Nanobody substitutions against an XRE family transcriptional regulator

The target was an XRE family transcriptional regulator from Oxalobacteraceae, possibly a single domain of it. Its site was largely helical, with adjoining loops.

Target sequence: MSFLKDLTASPSYNPNRVLDAIIAKLDLKNDAALSRALEVAPPVISKIRHNTLPIGATILIRMHEISDYSIRELRDLMTH

Starting nanobody: EVQLVESGGGQVETGGSLRLSCQASGSTSSAYLMAWFRQRPGKEREFVATIFSDVDITTYGSSVKGRFTISRDNAKSTVYLQMNSLKPEDTAVYYCYATINGRKSWGQGTQVTVSS

Structure prediction before any mutation:
């Protein structure tokens, strides 16, 4: 499925929006807390913020599970 | 550093409406998230709504969806929460929240009291 690949190629792609929305909704303290909630190593969050690692399907599903944002809402947060 | 000042709280009857305001100072407007939270008596602070300054994306907590509307005025660096069809269960201290460049800021809170 090209859903995630198409998003990262978009000129409006901004993964910081989805990360910051989840941090806010879950009242998480910082990126370290977000990495624990998403069950990823802390450098993964930094790589996503700097567009050196795209949000993959596993992370997207985990975002949905912990935040209760729908997949469509998460997509909209990433690209607009 | 971003400073957040809430206003518009007060007392209102069940079924009434209020509009909260949150003015952000010291911020650049691009790419930041603003949100409302509330803390009901004896409860943990809970998410109410989010909005971004650079895109027209909003999200809501399930208990307020359809009744509350978050909006913004970027020229005034202000975010609003329009609260309609208010219920006694909406009685809470409402807090403004902002994230700018990974830094979180909270306002002091404004009391909303909905009487039966």
């Amino acid at each position: 499925m090209s859903f995630l690949k198409d998003l990262t190629a978009s000129p409006s792609y901004n993964p910081n929006r989805v990360l910051d929305a989840i941090i806010a909704k879950l009242d998480l303290k910082n990126d370290a807390a977000l990495s624990r909630a998403l069950e990823v190593a802390p450098p993964v969050i930094s790589k996503i913020r700097h567009n050196t690692l795209p949000i993959g399907a596993t992370i997207l599903i985990r975002m949905h599970e912990i935040s209760d944002y729908s997949i469509r809402e998460l997509r909209d947060l990433m690209t607009h | 550093e971003v400073q957040l000042v809430e206003s518009g709280g007060g007392q209102v009857e069940t079924g009434g409406s209020l509009r909260l305001s949150c003015q952000a100072s010291g911020s650049t407007s691009s790419a930041y998230l603003m949100a409302w939270f509330r803390q009901r008596p004896g409860k943990e602070r809970e998410f109410v709504a989010t909005i971004f300054s650079d895109v027209d994306i909003t999200t809501y907590g399930s208990s307020v969806k359809g009744r509350f509307t978050i909006s913004r005025d970027n020229a005034k660096s202000t975010v609003y929460l329009q609260m309609n069809s208010l219920k006694p269960e909406d009685t809470a201290v409402y807090y403004c929240y902002a994230t700018i460049n990974g830094r979180k800021s909270w306002g002091q809170g404004t009391q909303v009291t909905v009487s039966s």

The starting nanobody covered the target's helix from Arg17 to Lys25 and reached its Asp27, Leu28, Tyr69, Leu77 and His80. Numbering is sequential along each chain, not an antibody scheme. Substitutions were always in the nanobody, and each mutant was compared with its parent, the best design so far. All structures and binding effects were computed, not measured, with outcomes reflecting how a structure prediction model rated the interface.

1. Threonine 99, which lay in CDR3 against target Asp20, was changed to isoleucine. Predicted affinity increased greatly, and this mutant became the parent. Ile99 touched target Ile23 as well as Asp20, while nanobody Asn101 gained contact with target Asn16 and a backbone hydrogen bond to Asp20. The larger hydrophobic side chain probably seated CDR3 better on the helix.

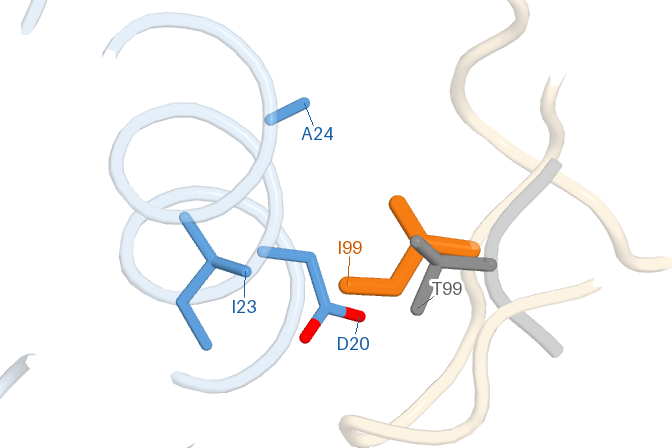
Threonine 99 to isoleucine beside target Asp20, Ile23 and Ala24, with the old side chain gray, the new one orange and target residues blue. Throughout, dashed lines are the polar contacts of just the one model drawn; the description keeps to bonds found in a majority of the models.

2. This mutant combined tyrosine 32 to arginine, valine 55 to threonine and lysine 104 to asparagine. Tyr32 had touched target Arg17, Val55 had grazed target Arg17, Asp76 and Leu77, and Lys104 had hydrogen-bonded to the target backbone at Leu28 and Lys29. It scored far below the parent. Arg32 had no stable partner, Thr55 met target His80, and Asn104 lost the hydrogen bonds. Repulsion between Arg32 and target Arg17 may have contributed.

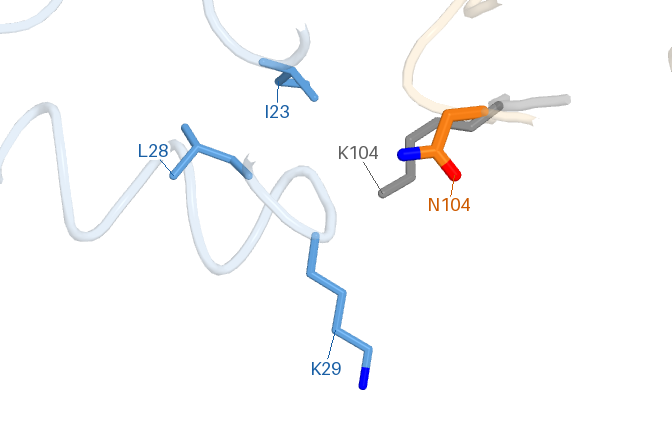
Lysine 104 to asparagine, near target Ile23, Leu28 and Lys29.

3. Aspartate 54 to glycine was paired with glycine 102 to proline. Asp54 had formed a salt bridge with target Arg17, and the Gly102 backbone had hydrogen-bonded to target Asp20. Predicted affinity decreased sharply, and the nanobody could not be placed reliably. Either substitution could have been responsible, since glycine has no charge and proline no backbone hydrogen to donate.

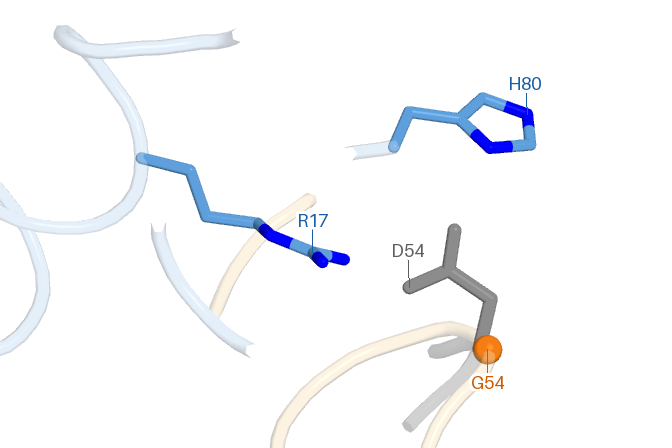
Aspartate 54 to glycine, overlaid on the parent's pose near target Arg17 and His80.

4. The substitutions were tyrosine 32 to phenylalanine, glycine 102 to phenylalanine and lysine 104 to glycine. The old residues had engaged the target at Arg17, Asp20 and the Leu28–Lys29 backbone, respectively. The mutant scored far lower, with an uncertain binding arrangement. Moving bulk and flexibility around within CDR3 may have disturbed its shape.

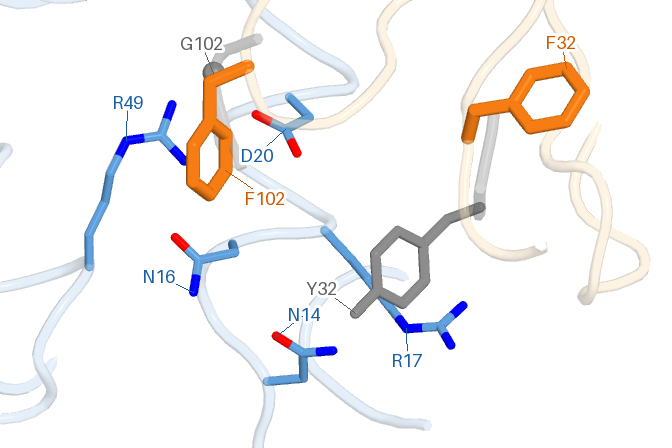
Glycine 102 and tyrosine 32 to phenylalanine, with target Asn16, Arg17, Asp20 and Arg49.

5. Leucine 33 to methionine accompanied valine 55 to isoleucine. Leu33 had rested on target Ala21 and Ala24, while Val55 had made only glancing contacts. A large decrease in predicted affinity followed. Met33 lay against target Asp20 instead, Ile55 met target Arg17 and His80, and nanobody Tyr97 left target Ala24. Poorer coverage of the alanines was a plausible cause.

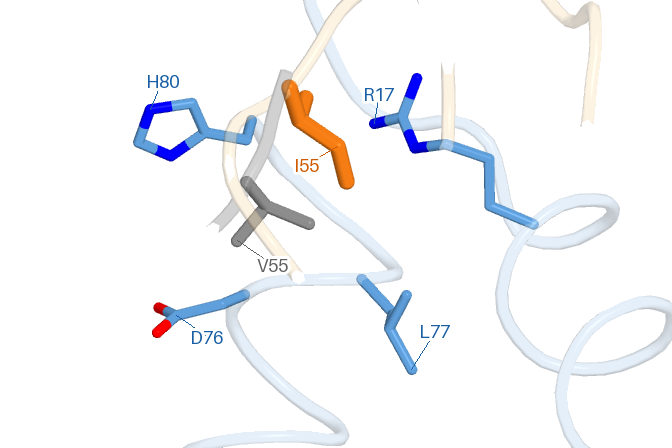
Valine 55 to isoleucine among target Arg17, Asp76, Leu77 and His80.

6. Leucine 33 to isoleucine and lysine 104 to valine replaced residues touching the target's two alanines and its Leu28–Lys29 backbone, respectively. The pair scored far below the parent. Ile33 contacted target Asp20 and Ala21 but not Ala24, and Val104 held no lasting contact. Leucine's shape may have fitted the alanines better, though its effect was not isolated.

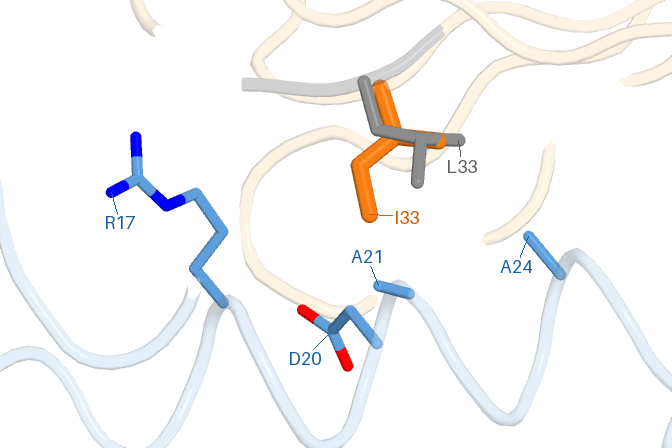
Leucine 33 to isoleucine, with target Arg17, Asp20, Ala21 and Ala24.

7. This mutant carried valine 55 to tyrosine, isoleucine 99 to tyrosine and lysine 104 to arginine. Val55 had skimmed the target, Ile99 had covered its Asp20 and Ile23, and Lys104 had bonded to its loop backbone. Predicted affinity decreased greatly. Tyr55 hydrogen-bonded to target Arg17 and His80, Tyr99 kept isoleucine's partners, and Arg104 formed a salt bridge with target Asp27. Nanobody Tyr32, Phe37 and Ile57 lost contacts, suggesting that the added bulk compromised the fit elsewhere.

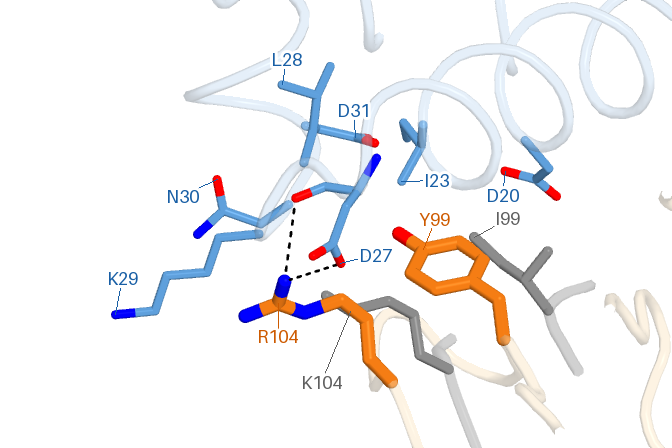
Lysine 104 to arginine and isoleucine 99 to tyrosine, near target Asp20, Ile23, Asp27, Leu28 and Lys29.

8. Aspartate 56, a CDR2 residue without a stable target partner, was changed to proline. The mutant scored below the parent. Pro56 gained contact with target His80, which did not explain the decrease.

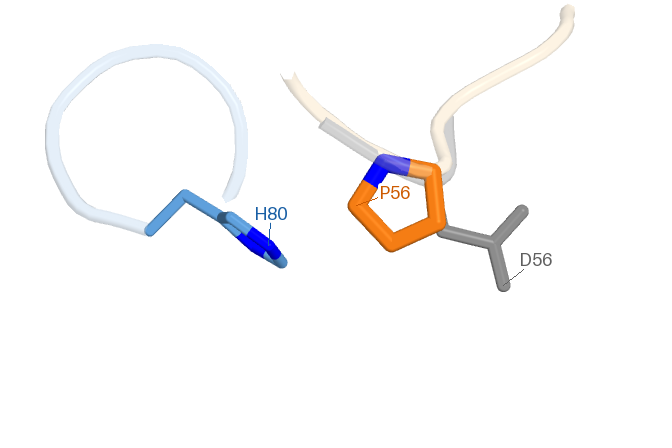
Aspartate 56 to proline near target His80, with the parent overlaid on the mutant's pose.

9. Threonine 59 to glutamate came with asparagine 101 to leucine and glycine 102 to glutamine. Thr59 had touched target Lys25, Asn101 had touched target Asn16, and the backbones of Asn101 and Gly102 had bonded to target Asp20. Predicted affinity decreased steeply. No dependable pose emerged, leaving the cause unresolved.

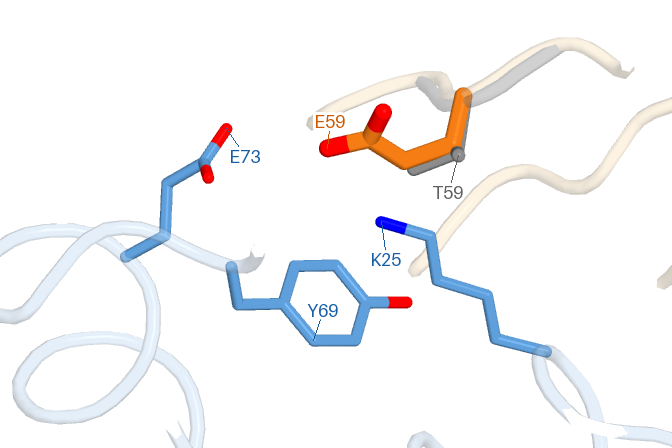
Threonine 59 to glutamate, overlaid on the parent's pose near target Lys25, Tyr69 and Glu73.

10. Phenylalanine 52 to tyrosine was combined with asparagine 101 to leucine. Phe52 had sat against target Ala21 and Leu77, and Asn101 against target Asn16 and Asp20. The result scored far below the parent. Leu101 preserved asparagine's contacts, whereas Tyr52 left Ala21 and hydrogen-bonded to the backbone of target Arg17. Nanobody Leu33 also lost target Ala24, so accommodating the hydroxyl may have disrupted nearby packing.

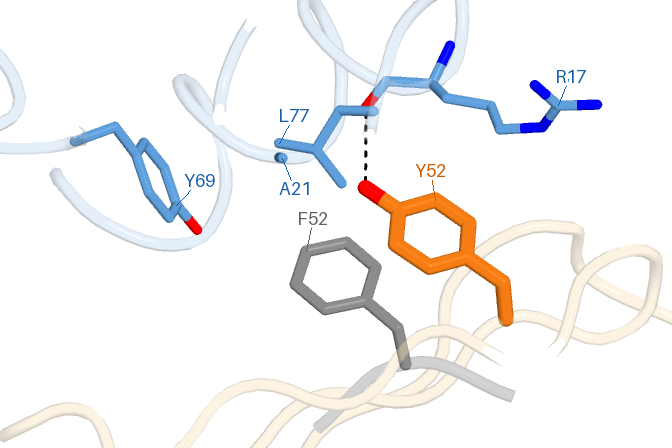
Phenylalanine 52 to tyrosine among target Arg17, Ala21, Tyr69 and Leu77.

11. Valine 55, in light contact with target Arg17, Asp76 and Leu77, was changed to proline. Predicted affinity decreased greatly. Pro55 made no persistent contact, and the pose shifted, separating nanobody Leu33 from target Ala21 and nanobody Phe37 from target Asp27. Proline's constrained backbone probably reshaped CDR2.

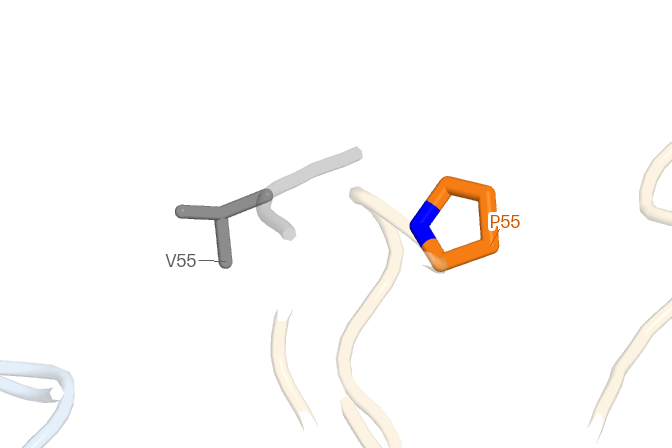
Valine 55 to proline, with the parent overlaid on the mutant's pose and no target residue close enough to draw.

12. Valine 55 to isoleucine was paired with isoleucine 100 to lysine. Val55 had brushed target Arg17, Asp76 and Leu77, and Ile100 had brushed target Asp20. The mutant scored above the parent and replaced it. Ile55 settled against Asp76, while Lys100 remained marginally in touch with Asp20. Fuller packing or attraction to the acidic Asp20 could have helped. Since mutant 5 also carried Ile55, suspicion there fell more heavily on Met33.

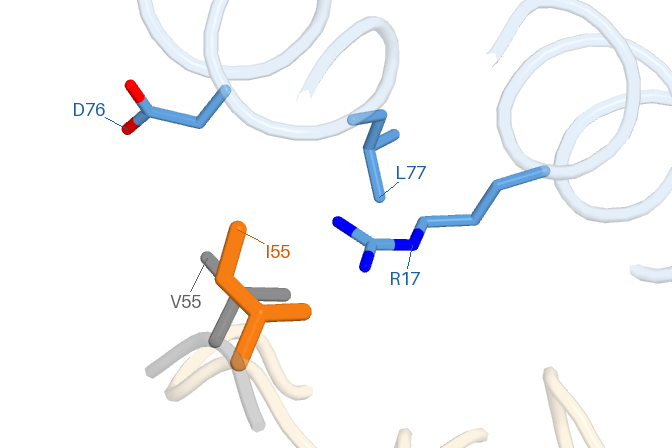
Valine 55 to isoleucine beside target Arg17, Asp76 and Leu77.

13. The substitutions were isoleucine 55 to lysine, tyrosine 97 to methionine and isoleucine 99 to glutamine. On the target, Ile55 had contacted Asp76, Tyr97 had covered Ala24, and Ile99 had spanned Asp20 and Ile23. Predicted affinity decreased sharply. Lys55 moved to target Arg17 and His80, and Met97 retained Ala24. Gln99 bonded to the Asp20 backbone but lost Ile23, and nanobody Asn101 and Gly102 lost their bonds to Asp20, suggesting that CDR3 had been unseated.

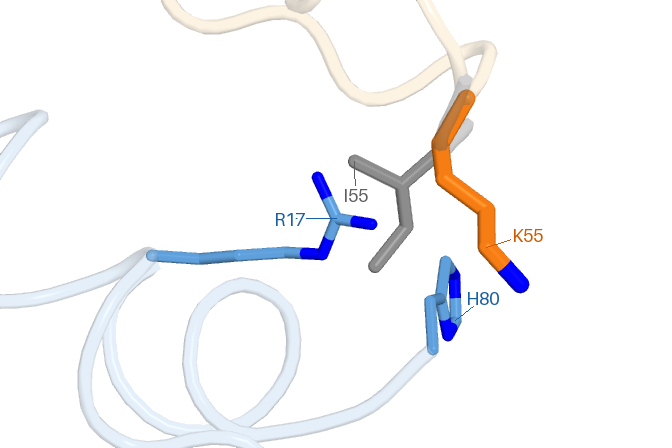
Isoleucine 55 to lysine near target Arg17 and His80, with the parent overlaid on the mutant's pose.

14. Tyrosine 97 to arginine and isoleucine 99 to serine replaced the side chains lying over target Ala24, Asp20 and Ile23. This mutant scored far below the parent and had no reliable placement. A charged residue and a small polar one probably suited this mostly nonpolar patch poorly.

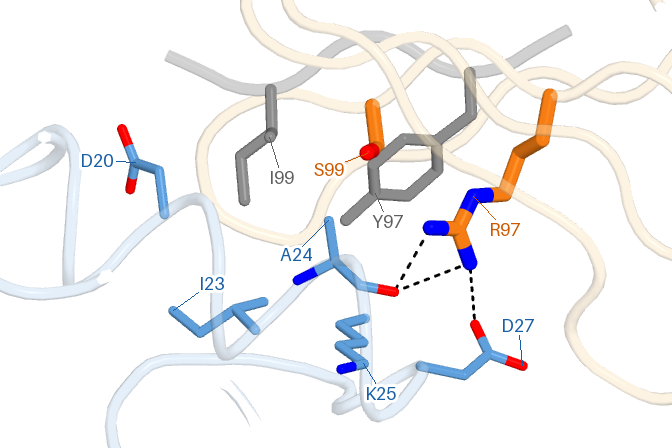
Tyrosine 97 to arginine and isoleucine 99 to serine, with target Asp20, Ile23 and Ala24.

15. Asparagine 101 to tyrosine and glycine 102 to lysine altered the residues whose backbones bonded to target Asp20. Predicted affinity decreased. Both bonds survived, Tyr101 touched target Asn16, and Lys102 reached target Arg49 and formed a salt bridge with target Asp31. These added contacts did not account for the outcome.

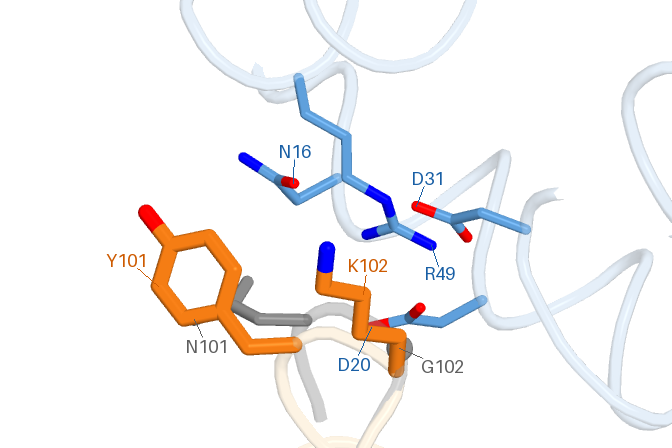
Asparagine 101 to tyrosine and glycine 102 to lysine, near target Asn16, Asp20, Asp31 and Arg49.

16. This mutant combined alanine 31 to glycine, aspartate 56 to proline and lysine 104 to isoleucine. Only Lys104 had engaged the target consistently, through the Leu28–Lys29 backbone. Predicted affinity increased, making this the parent. Gly31 and Pro56 had no stable partners, and Ile104 only grazed target Ile23, Leu28 and Lys29. The contacts offered no clear explanation, and Pro56 alone had scored below an earlier parent.

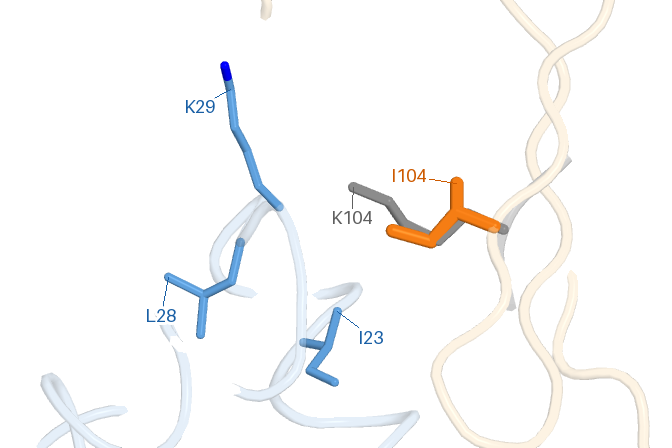
Lysine 104 to isoleucine beside target Ile23, Leu28 and Lys29.

17. Phenylalanine 52, which lay against target Ala21 and Leu77, was changed to valine. Predicted affinity was essentially unchanged, and the parent was retained. Val52 touched target Arg17 instead, nanobody Ile57 gained target Asp76, and nanobody Asn101 lost target Asn16. The gains and losses may have balanced.

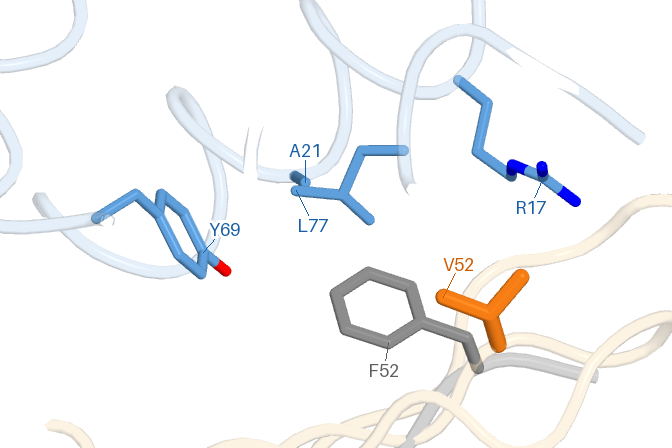
Phenylalanine 52 to valine among target Arg17, Ala21, Tyr69 and Leu77.

The best design was mutant 16, which scored far above the start and had a confidently predicted interface. It carried alanine 31 to glycine, valine 55 to isoleucine, aspartate 56 to proline, threonine 99 to isoleucine, isoleucine 100 to lysine and lysine 104 to isoleucine.

Final nanobody: EVQLVESGGGQVETGGSLRLSCQASGSTSSGYLMAWFRQRPGKEREFVATIFSDIPITTYGSSVKGRFTISRDNAKSTVYLQMNSLKPEDTAVYYCYAIKNGRISWGQGTQVTVSS

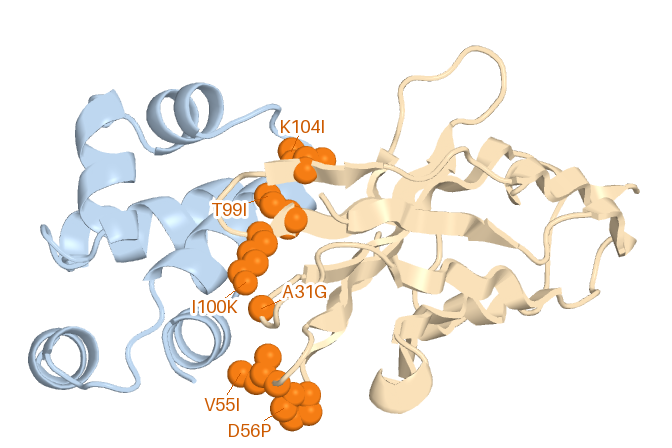
The final complex, with the target pale blue, the nanobody pale orange and side chains differing from the start as orange spheres.

Against this target, the predictions favored hydrophobic coverage of the helices: nanobody Ile99 on target Asp20 and Ile23, Tyr97 on target Ala24, Leu33 and Phe52 on target Ala21, Ile55 on target Arg17 and Asp76, and Phe52 and Ile57 on target Leu77. Only Ile99 was shown to help by itself, and position 52 tolerated valine. Nanobody Phe37, Phe47 and Thr59 extended the interface over target Asp27, Lys25 and Tyr69. The favored designs also kept complementary charges, with Asp54 facing target Arg17 and Arg45 facing target Asp27, and backbone hydrogen bonds from Asn101 and Gly102 to target Asp20.

The predictions disfavored proline at nanobody position 55. With less certainty, because the substitutions came in groups, they also disfavored replacing Leu33, Asp54, Tyr97 or Gly102, placing tyrosine at 52, or using polar or aromatic residues at 99. Preserving the fit along the target helix appeared to matter more than adding salt bridges or hydrogen bonds at its edges.